# Substitutions in a nanobody against (4S)-4-hydroxy-5-phosphonooxypentane-2,3-dione isomerase

The target is (4S)-4-hydroxy-5-phosphonooxypentane-2,3-dione isomerase from Pseudomonadota.

Target sequence: MPNLVLVVNVTVNPEHTEALKPAMLENAANSVKEDGCLQFDVIQSQDDENTFLFYEVYIDADALASHRETPHFLKYWNMMQELGDGVKRTAQLHDLIS

Starting nanobody: EVQLVESGGGVVQPGGSLRLSCAASGFTISDYAMSWVRQAPGKGPEWVSSIMPRRGTTLYADSVKGRFTISRDNSKNTLYLQMNSLRPEDTALYYCAKEDFLTGSREYSSQGTLVTVSS

Folding the sequences together gives this model.
């Protein structure tokens, strides 16, 4: 079975970006310590500093599910929920074929 | 077809309690993050609480922490919100929602249930 790639697009209202960035980075730094998370990159757009892409690689679907039970993910998710319409998120799963 | 039907709203005095219910059909409630979201008059939607899939870890907005309890009964495919120590600022139309982490989409109940806390 190929590794899973989750590509996440995040658009943040400008007034929230500086507060949310440290939470993005904390989640990424702790996520790569998970046995099943192989990569977690936080990417900021050169054209729009309020737009981000996360490139996340997991060994399988169980690893992704376990990631979503971690304290670092839940802290970040809680912060996004408090911001409501101030942050927009979409995500899509891929198979890693290389 | 995904359907979410909420109930249990009403008029209560400050300090009172209410229990909201959200009956789900068309999907298994424990497979998804489920949320309560409220909308006060003249304001945008405000996230209240979530229960995560599988283990059911619960999360709360700071404004309700310690007063509200989210739970679910998987045998009835139903989500609950126990609201204690209600305040006038809790007055809102309450919706339940199914969260899809893969797409970032959220599917709300259609009607909402009104909670009015009047002094």
């Amino acid at each position: 079975m190929p590794n899973l790639v989750l590509v996440v697009n995040v658009t943040v209202n400008p007034e929230h970006t500086e507060a949310l960035k440290p939470a993005m980075l904390e989640n990424a730094a702790n996520s790569v310590k998970e046995d099943g998370c192989l990569q977690f990159d936080v990417i900021q757009s050169q054209d729009d500093e309020n737009t981000f892409l996360f490139y996340e690689v997991y060994i399988d679907a169980d690893a992704l599910a376990s990631h979503r039970e971690t304290p670092h993910f839940l802290k970040y998710w809680n912060m996004m929920q408090e911001l409501g319409d101030g942050v927009k998120r979409t995500a899509q799963l891929h198979d890693l074929i290389s | 077809e995904v359907q979410l039907v909420e109930s249990g709203g009403g008029v209560v005095q400050p300090g009172g309690s209410l229990r909201l219910s959200c009956a789900a059909s068309g999907f298994t409630i424990s497979d998804y993050a489920m949320s309560w979201v409220r909308q006060a008059p003249g304001k945008g939607p405000e996230w209240v609480s979530s229960i995560m899939p599988r283990r059911g870890t619960t999360l709360y907005a700071d404004s309700v922490k310690g007063r509200f309890t989210i739970s679910r009964d998987n045998s009835k495919n139903t989500l609950y919100l126990q609201m204690n120590s209600l305040r006038p600022e809790d007055t809102a139309l309450y919706y339940c929602a199914k969260e899809d982490f893969l797409t970032g989409s959220r599917e709300y109940s259609s009607q909402g249930t009104l909670v009015t806390v009047s002094s």

Every structure and binding outcome here is computed, and none is measured.

## R54D+F101E+T103N

Binder R54 forms a salt bridge with target E69, F101 lies against target R68, F73 and W77, and T103 grazes target R89, T90 and A91. Does R54D+F101E+T103N weaken or strengthen the binder's grip?

It greatly weakens the predicted grip, so the start remains the running best. N103 gains a backbone hydrogen bond to target A91, but E101 loses both aromatic partners, and neither D54 nor binder R55 bridges to target E69. Acids placed near a glutamate and an aromatic patch are plausible causes, though their effects cannot be separated.

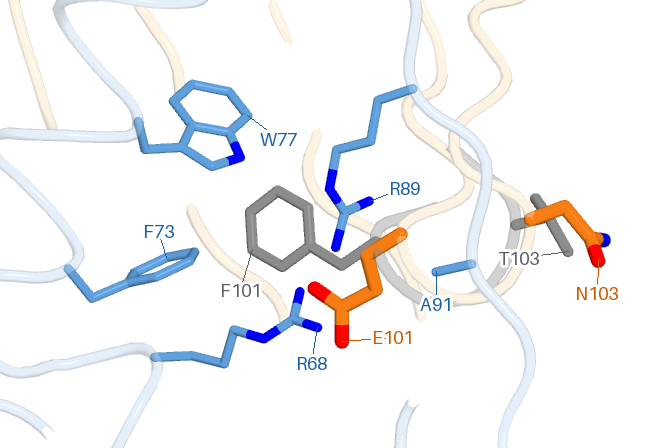
F101E and T103N near target R68, F73, W77, R89 and A91, with old side chains gray, new ones orange and target residues blue. In every panel, a dashed line is a polar contact in that particular model; only those that persist from model to model count as bonds in the text.

## F101L

Besides its side-chain packing, binder F101 makes a backbone hydrogen bond to target R89. Is F101L expected to keep, gain or lose binding?

It is expected to keep it, and the running best stands. Leucine loses target F73 but still meets R68 and W77, with backbone hydrogen bonds to R68 and R89. An aromatic ring appears unnecessary here.

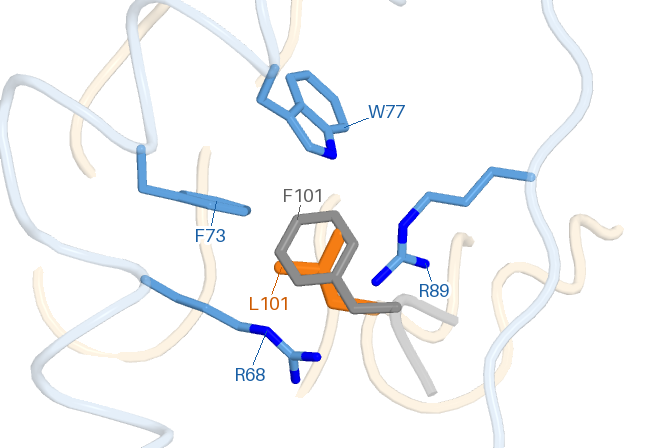
F101L beside target R68, F73, W77 and R89.

## R54Y+L59F+R106Q

Binder R54 pairs with target E69, L59 rests on target L74 and W77, and R106 hydrogen-bonds to target Q81. Would R54Y+L59F+R106Q mature affinity?

No, predicted affinity erodes sharply, and the substitutions are dropped. The binder cannot be placed reliably on the target, so there are no contacts to explain the loss.

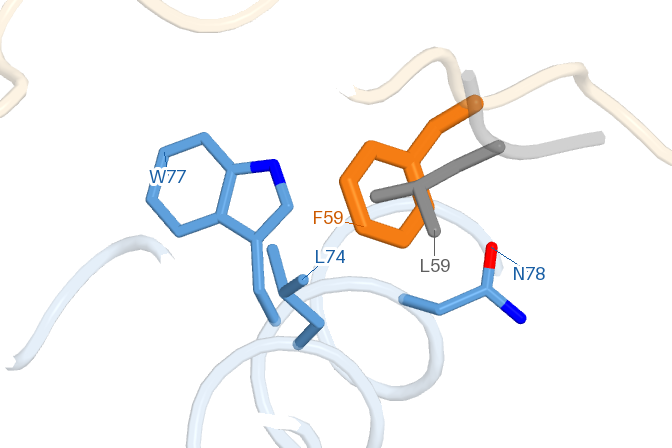
L59F with target L74, W77 and N78.

## R54G+R55Q+E99I

Binder R54 and R55 both form salt bridges with target E69, while E99 leans on target W77. Does R54G+R55Q+E99I reduce affinity?

Yes, modelled affinity falls a long way, and the running best stays. I99 retains the tryptophan contact and Q55 hydrogen-bonds to target E69, but G54 has no stable partner. Removing both positive charges beside that glutamate is a likely cost, although this step isolates no substitution.

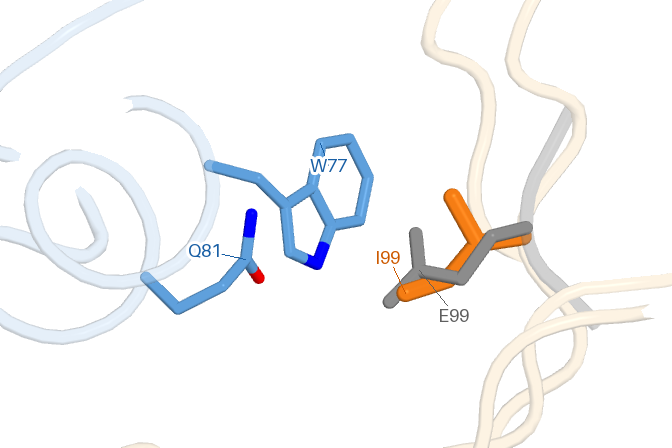
E99I near target W77 and Q81.

## R54H+R55N+L59Y

This step replaces the same two arginines at target E69, along with the leucine covering target L74 and W77. Is R54H+R55N+L59Y an upgrade over the running best?

No, it is a large predicted downgrade. H54 and N55 only brush target E69, while Y59 hydrogen-bonds to its backbone. The binder shifts, losing contacts from W47 to target Q81 and from T57 to target L74. Lost charge pairing and extra bulk at position 59 may both contribute.

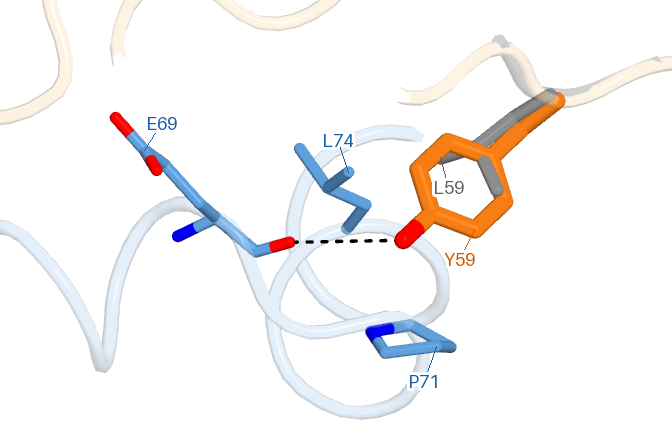
L59Y near target E69, P71 and L74, with the old binder laid onto the new pose.

## R55P

Binder R55 both presses against target E69 and pairs with its charge. Is the binder weaker or stronger with R55P?

Neither, by prediction, so R55 stays. Proline still touches target E69, and binder M52 gains contact with target W77. This salt bridge seems dispensable, at least while binder R54 remains.

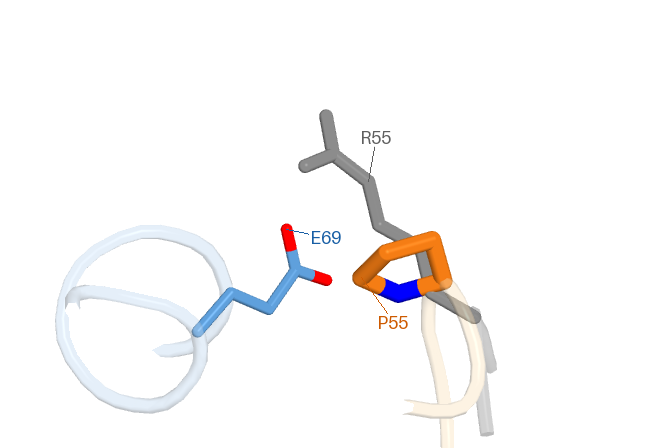
R55P beside target E69.

## T57S+F101W+S105N

Binder T57 touches target L74, F101 sits against target R68, F73 and W77, and S105 has no consistent partner. What does T57S+F101W+S105N do to the grip?

It strengthens the predicted grip, and all three substitutions enter the running best. S57 only skims target L74, W101 moves to target A65 with a backbone hydrogen bond to R68, and N105 hydrogen-bonds to the backbone of target A91.

Elsewhere, binder E99 gains a salt bridge with target R68, L102 reaches target L64 and T103 reaches target L6, while R106 releases target Q81. The added contacts may outweigh those lost, but no single substitution can take the credit.

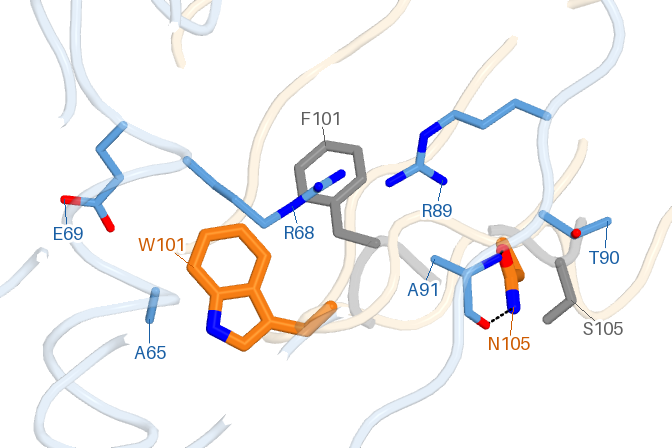
F101W and S105N near target A65, R68, R89 and A91, with the old binder laid onto the new pose.

## L102F

Binder L102 now nestles among target A61, L64, A65 and L93. Should L102F keep, gain or lose binding?

It is predicted to lose binding, so leucine stays. Phenylalanine retains three of those partners but gives up target A65, and binder T103 parts from target L93. The larger, rigid ring probably fits this spot less well.

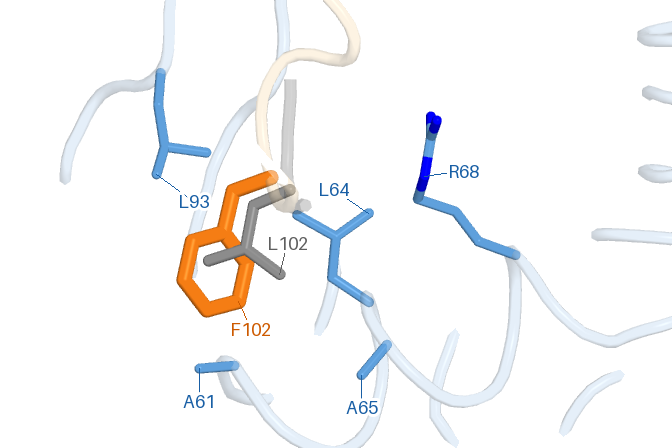
L102F among target A61, L64, A65, R68 and L93.

## W101L

Binder W101 contacts target A65 and makes a backbone hydrogen bond to target R68. Would W101L count as an affinity-maturing change?

Yes, computed affinity improves, giving a new running best. L101 settles against target R68 and W77 and restores the backbone hydrogen bond to R89. Binder M52, S57 and L59 pick up target W77, L74 and N78 respectively, although the E99 salt bridge and the contacts with target L6 and L64 disappear.

The smaller side chain probably lets the binder sit closer to the helix bearing target W77. Since F101L alone is neutral, the advantage over the start seems to involve T57S, S105N or both.

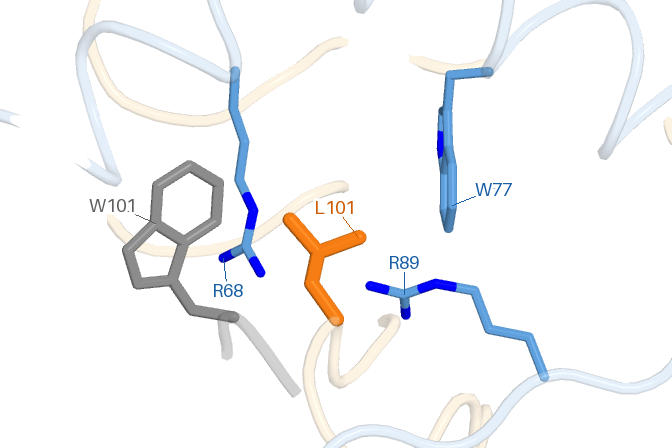
W101L near target R68, W77 and R89, with the old binder laid onto the new pose.

## L102D

In this pose, binder L102 touches target L93 and shares a backbone hydrogen bond with target A91. Does L102D reduce affinity?

No, it raises predicted affinity greatly and is carried forward. Aspartate keeps the contact with target L93 and forms a salt bridge with target R68. Binder R54 also gains a hydrogen bond to target S66, R55 a backbone hydrogen bond to target E69, and E99 a contact with target W77.

Charge pairing is the likely reason. A position with hydrophobic neighbours can still favor an acid when an arginine lies within reach.

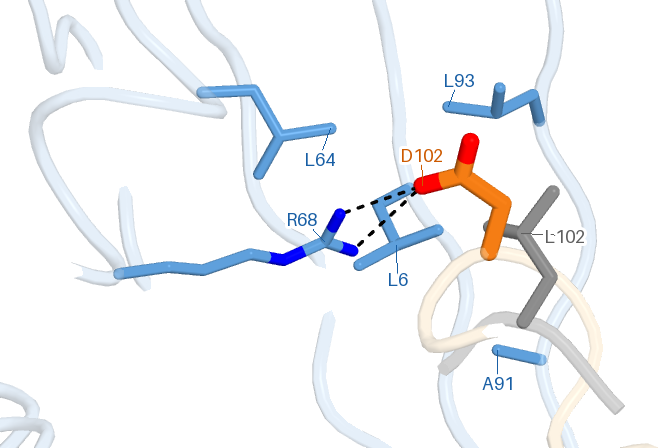
L102D among target L6, L64, R68, A91 and L93.

## L59V+D102T+T103L

Binder L59 spans target L74, W77 and N78, D102 pairs with target R68, and T103 bonds backbone to backbone with target A91. Is L59V+D102T+T103L an upgrade?

No, the prediction is a steep downgrade, and the running best holds. V59 reaches only target L74, T102 offers target R68 a hydrogen bond in place of a salt bridge, and L103 loses the backbone pairing. Any of these could contribute.

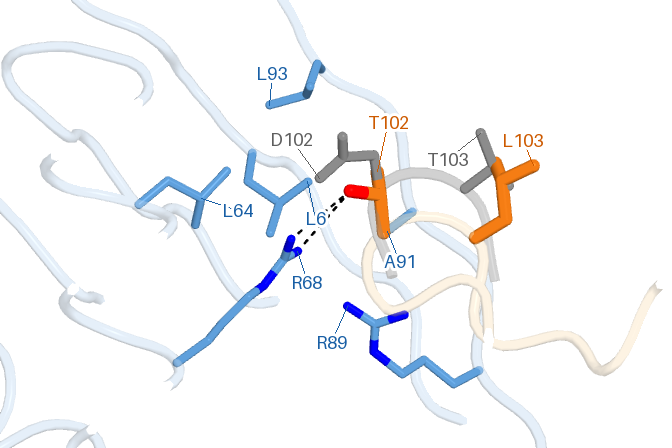
D102T and T103L near target R68, R89, A91 and L93.

## R55K

Binder R55 engages target E69 through packing, a salt bridge and a backbone hydrogen bond. Is binding weaker or stronger with R55K?

Neither, as modelled, and arginine is retained. Lysine keeps the packing and backbone bond without the salt bridge, again suggesting that this bridge adds little.

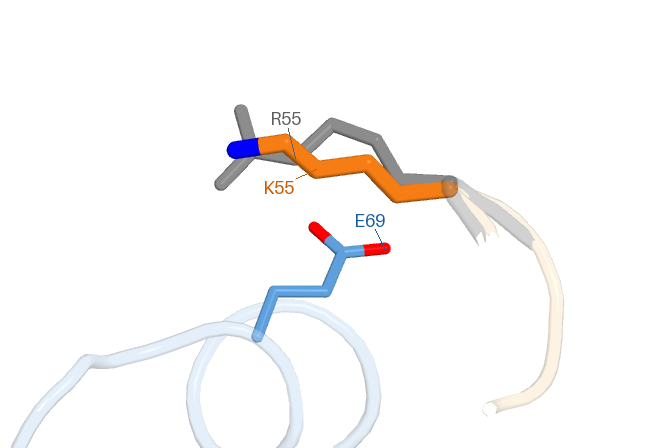
R55K beside target E69.

## L59Y

Binder L59 lies along the target helix at L74, W77 and N78. Does L59Y alone loosen or tighten the grip?

It loosens the predicted grip severely, so leucine remains. Tyrosine keeps target L74 and N78 but loses W77. Farther away, binder R54 loses its bonds to target S66 and E69, and R55 loses its backbone hydrogen bond. The bulky ring may disturb how the binder sits, spreading the damage beyond its own neighbours.

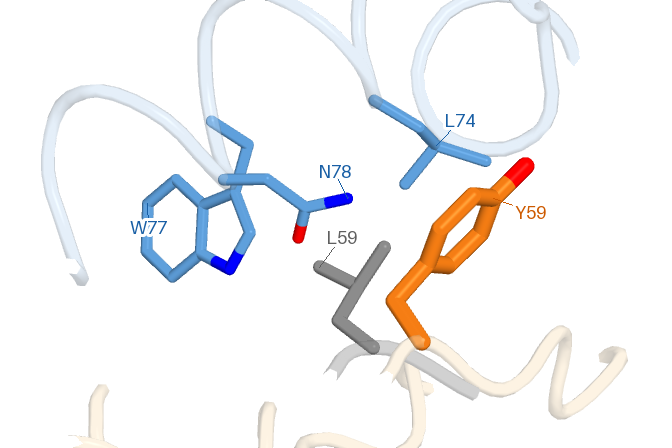
L59Y against target L74, W77 and N78.

## S57V

Binder S57 rests against target L74. Is the S57V variant likely to keep, gain or lose binding?

It is expected to keep it, leaving the running best unchanged. Valine touches the same leucine, while binder L59 slips off target W77 at no evident net cost. Position 57 appears to accept small side chains, polar or not.

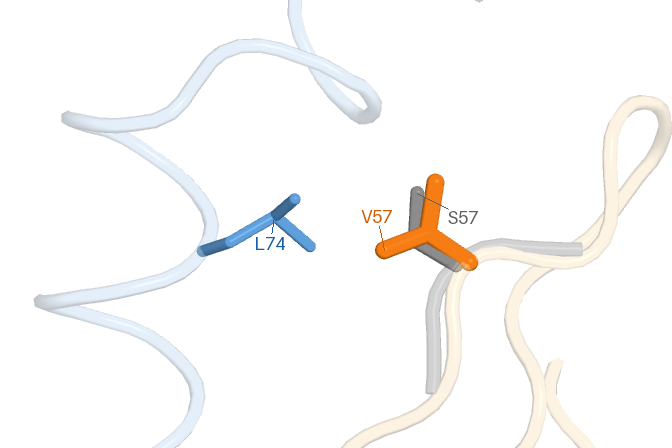
S57V beside target L74.

## R55L

The charge, packing and backbone hydrogen bond of binder R55 are all directed at target E69. Would R55L mature affinity?

No, predicted affinity stays flat, and the substitution is not kept. Leucine preserves only the packing, and binder L101 gains target F73. As with proline and lysine, simple contact with the glutamate seems sufficient.

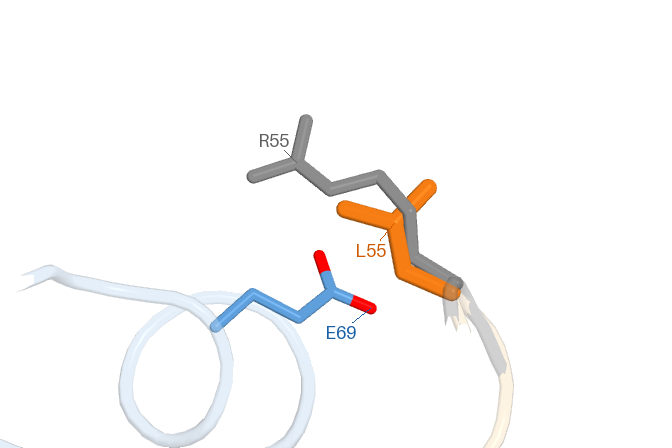
R55L beside target E69.

## M52L

Binder M52 covers target L74 and W77. Does M52L lower affinity?

No, computed affinity is about the same, and methionine stays. Leucine contacts target F73 and L74, and binder R54 loses a salt bridge with target D62. Exchanging one aromatic neighbour for another appears to be an even trade.

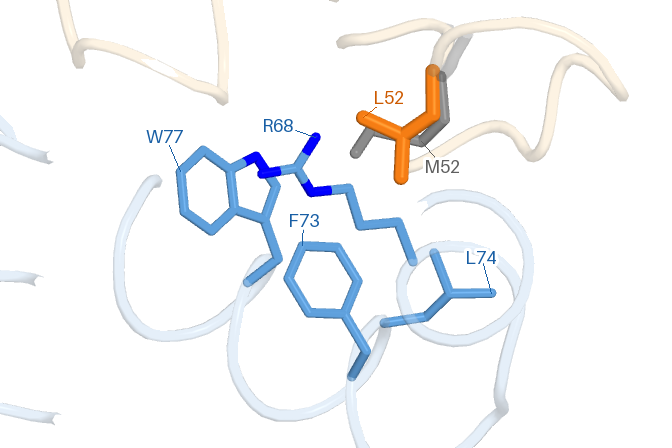
M52L near target R68, F73, L74 and W77.

## The overall best design

The best design carries T57S+F101L+L102D+S105N and is predicted to bind far better than the start, with a confidently modelled interface.

Its sequence: EVQLVESGGGVVQPGGSLRLSCAASGFTISDYAMSWVRQAPGKGPEWVSSIMPRRGSTLYADSVKGRFTISRDNSKNTLYLQMNSLRPEDTALYYCAKEDLDTGNREYSSQGTLVTVSS

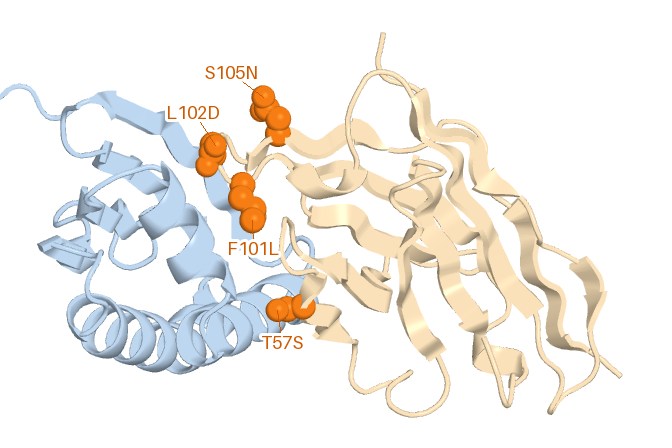
The whole final complex, with the target pale blue, the binder pale orange and side chains that differ from the start as orange spheres.

## What this target wants from a binder

The predictions favor complementary charges at target R68 and E69. Aspartate at binder position 102, paired with target R68, gives the largest gain from a single substitution. Binder R54 reaches target D62, A65, S66 and E69 and looks worth keeping: every variant lacking it fares far worse, although each also carries other substitutions.

They also favor moderately sized hydrophobic side chains around target L74 and W77: leucine at binder positions 59 and 101, and methionine or leucine at 52. Binder W47 and E99 extend the packing along that helix, while the backbones of L101 and T103 hydrogen-bond to target R89 and A91. Binder position 55 tolerates proline, lysine and leucine, and 57 takes serine or valine. N105 arrives in a favorable combination, but its own contribution is unresolved.

The predictions argue against tyrosine at binder position 59, phenylalanine at 102, tryptophan in place of leucine at 101, and combinations that remove the charge from R54 or D102.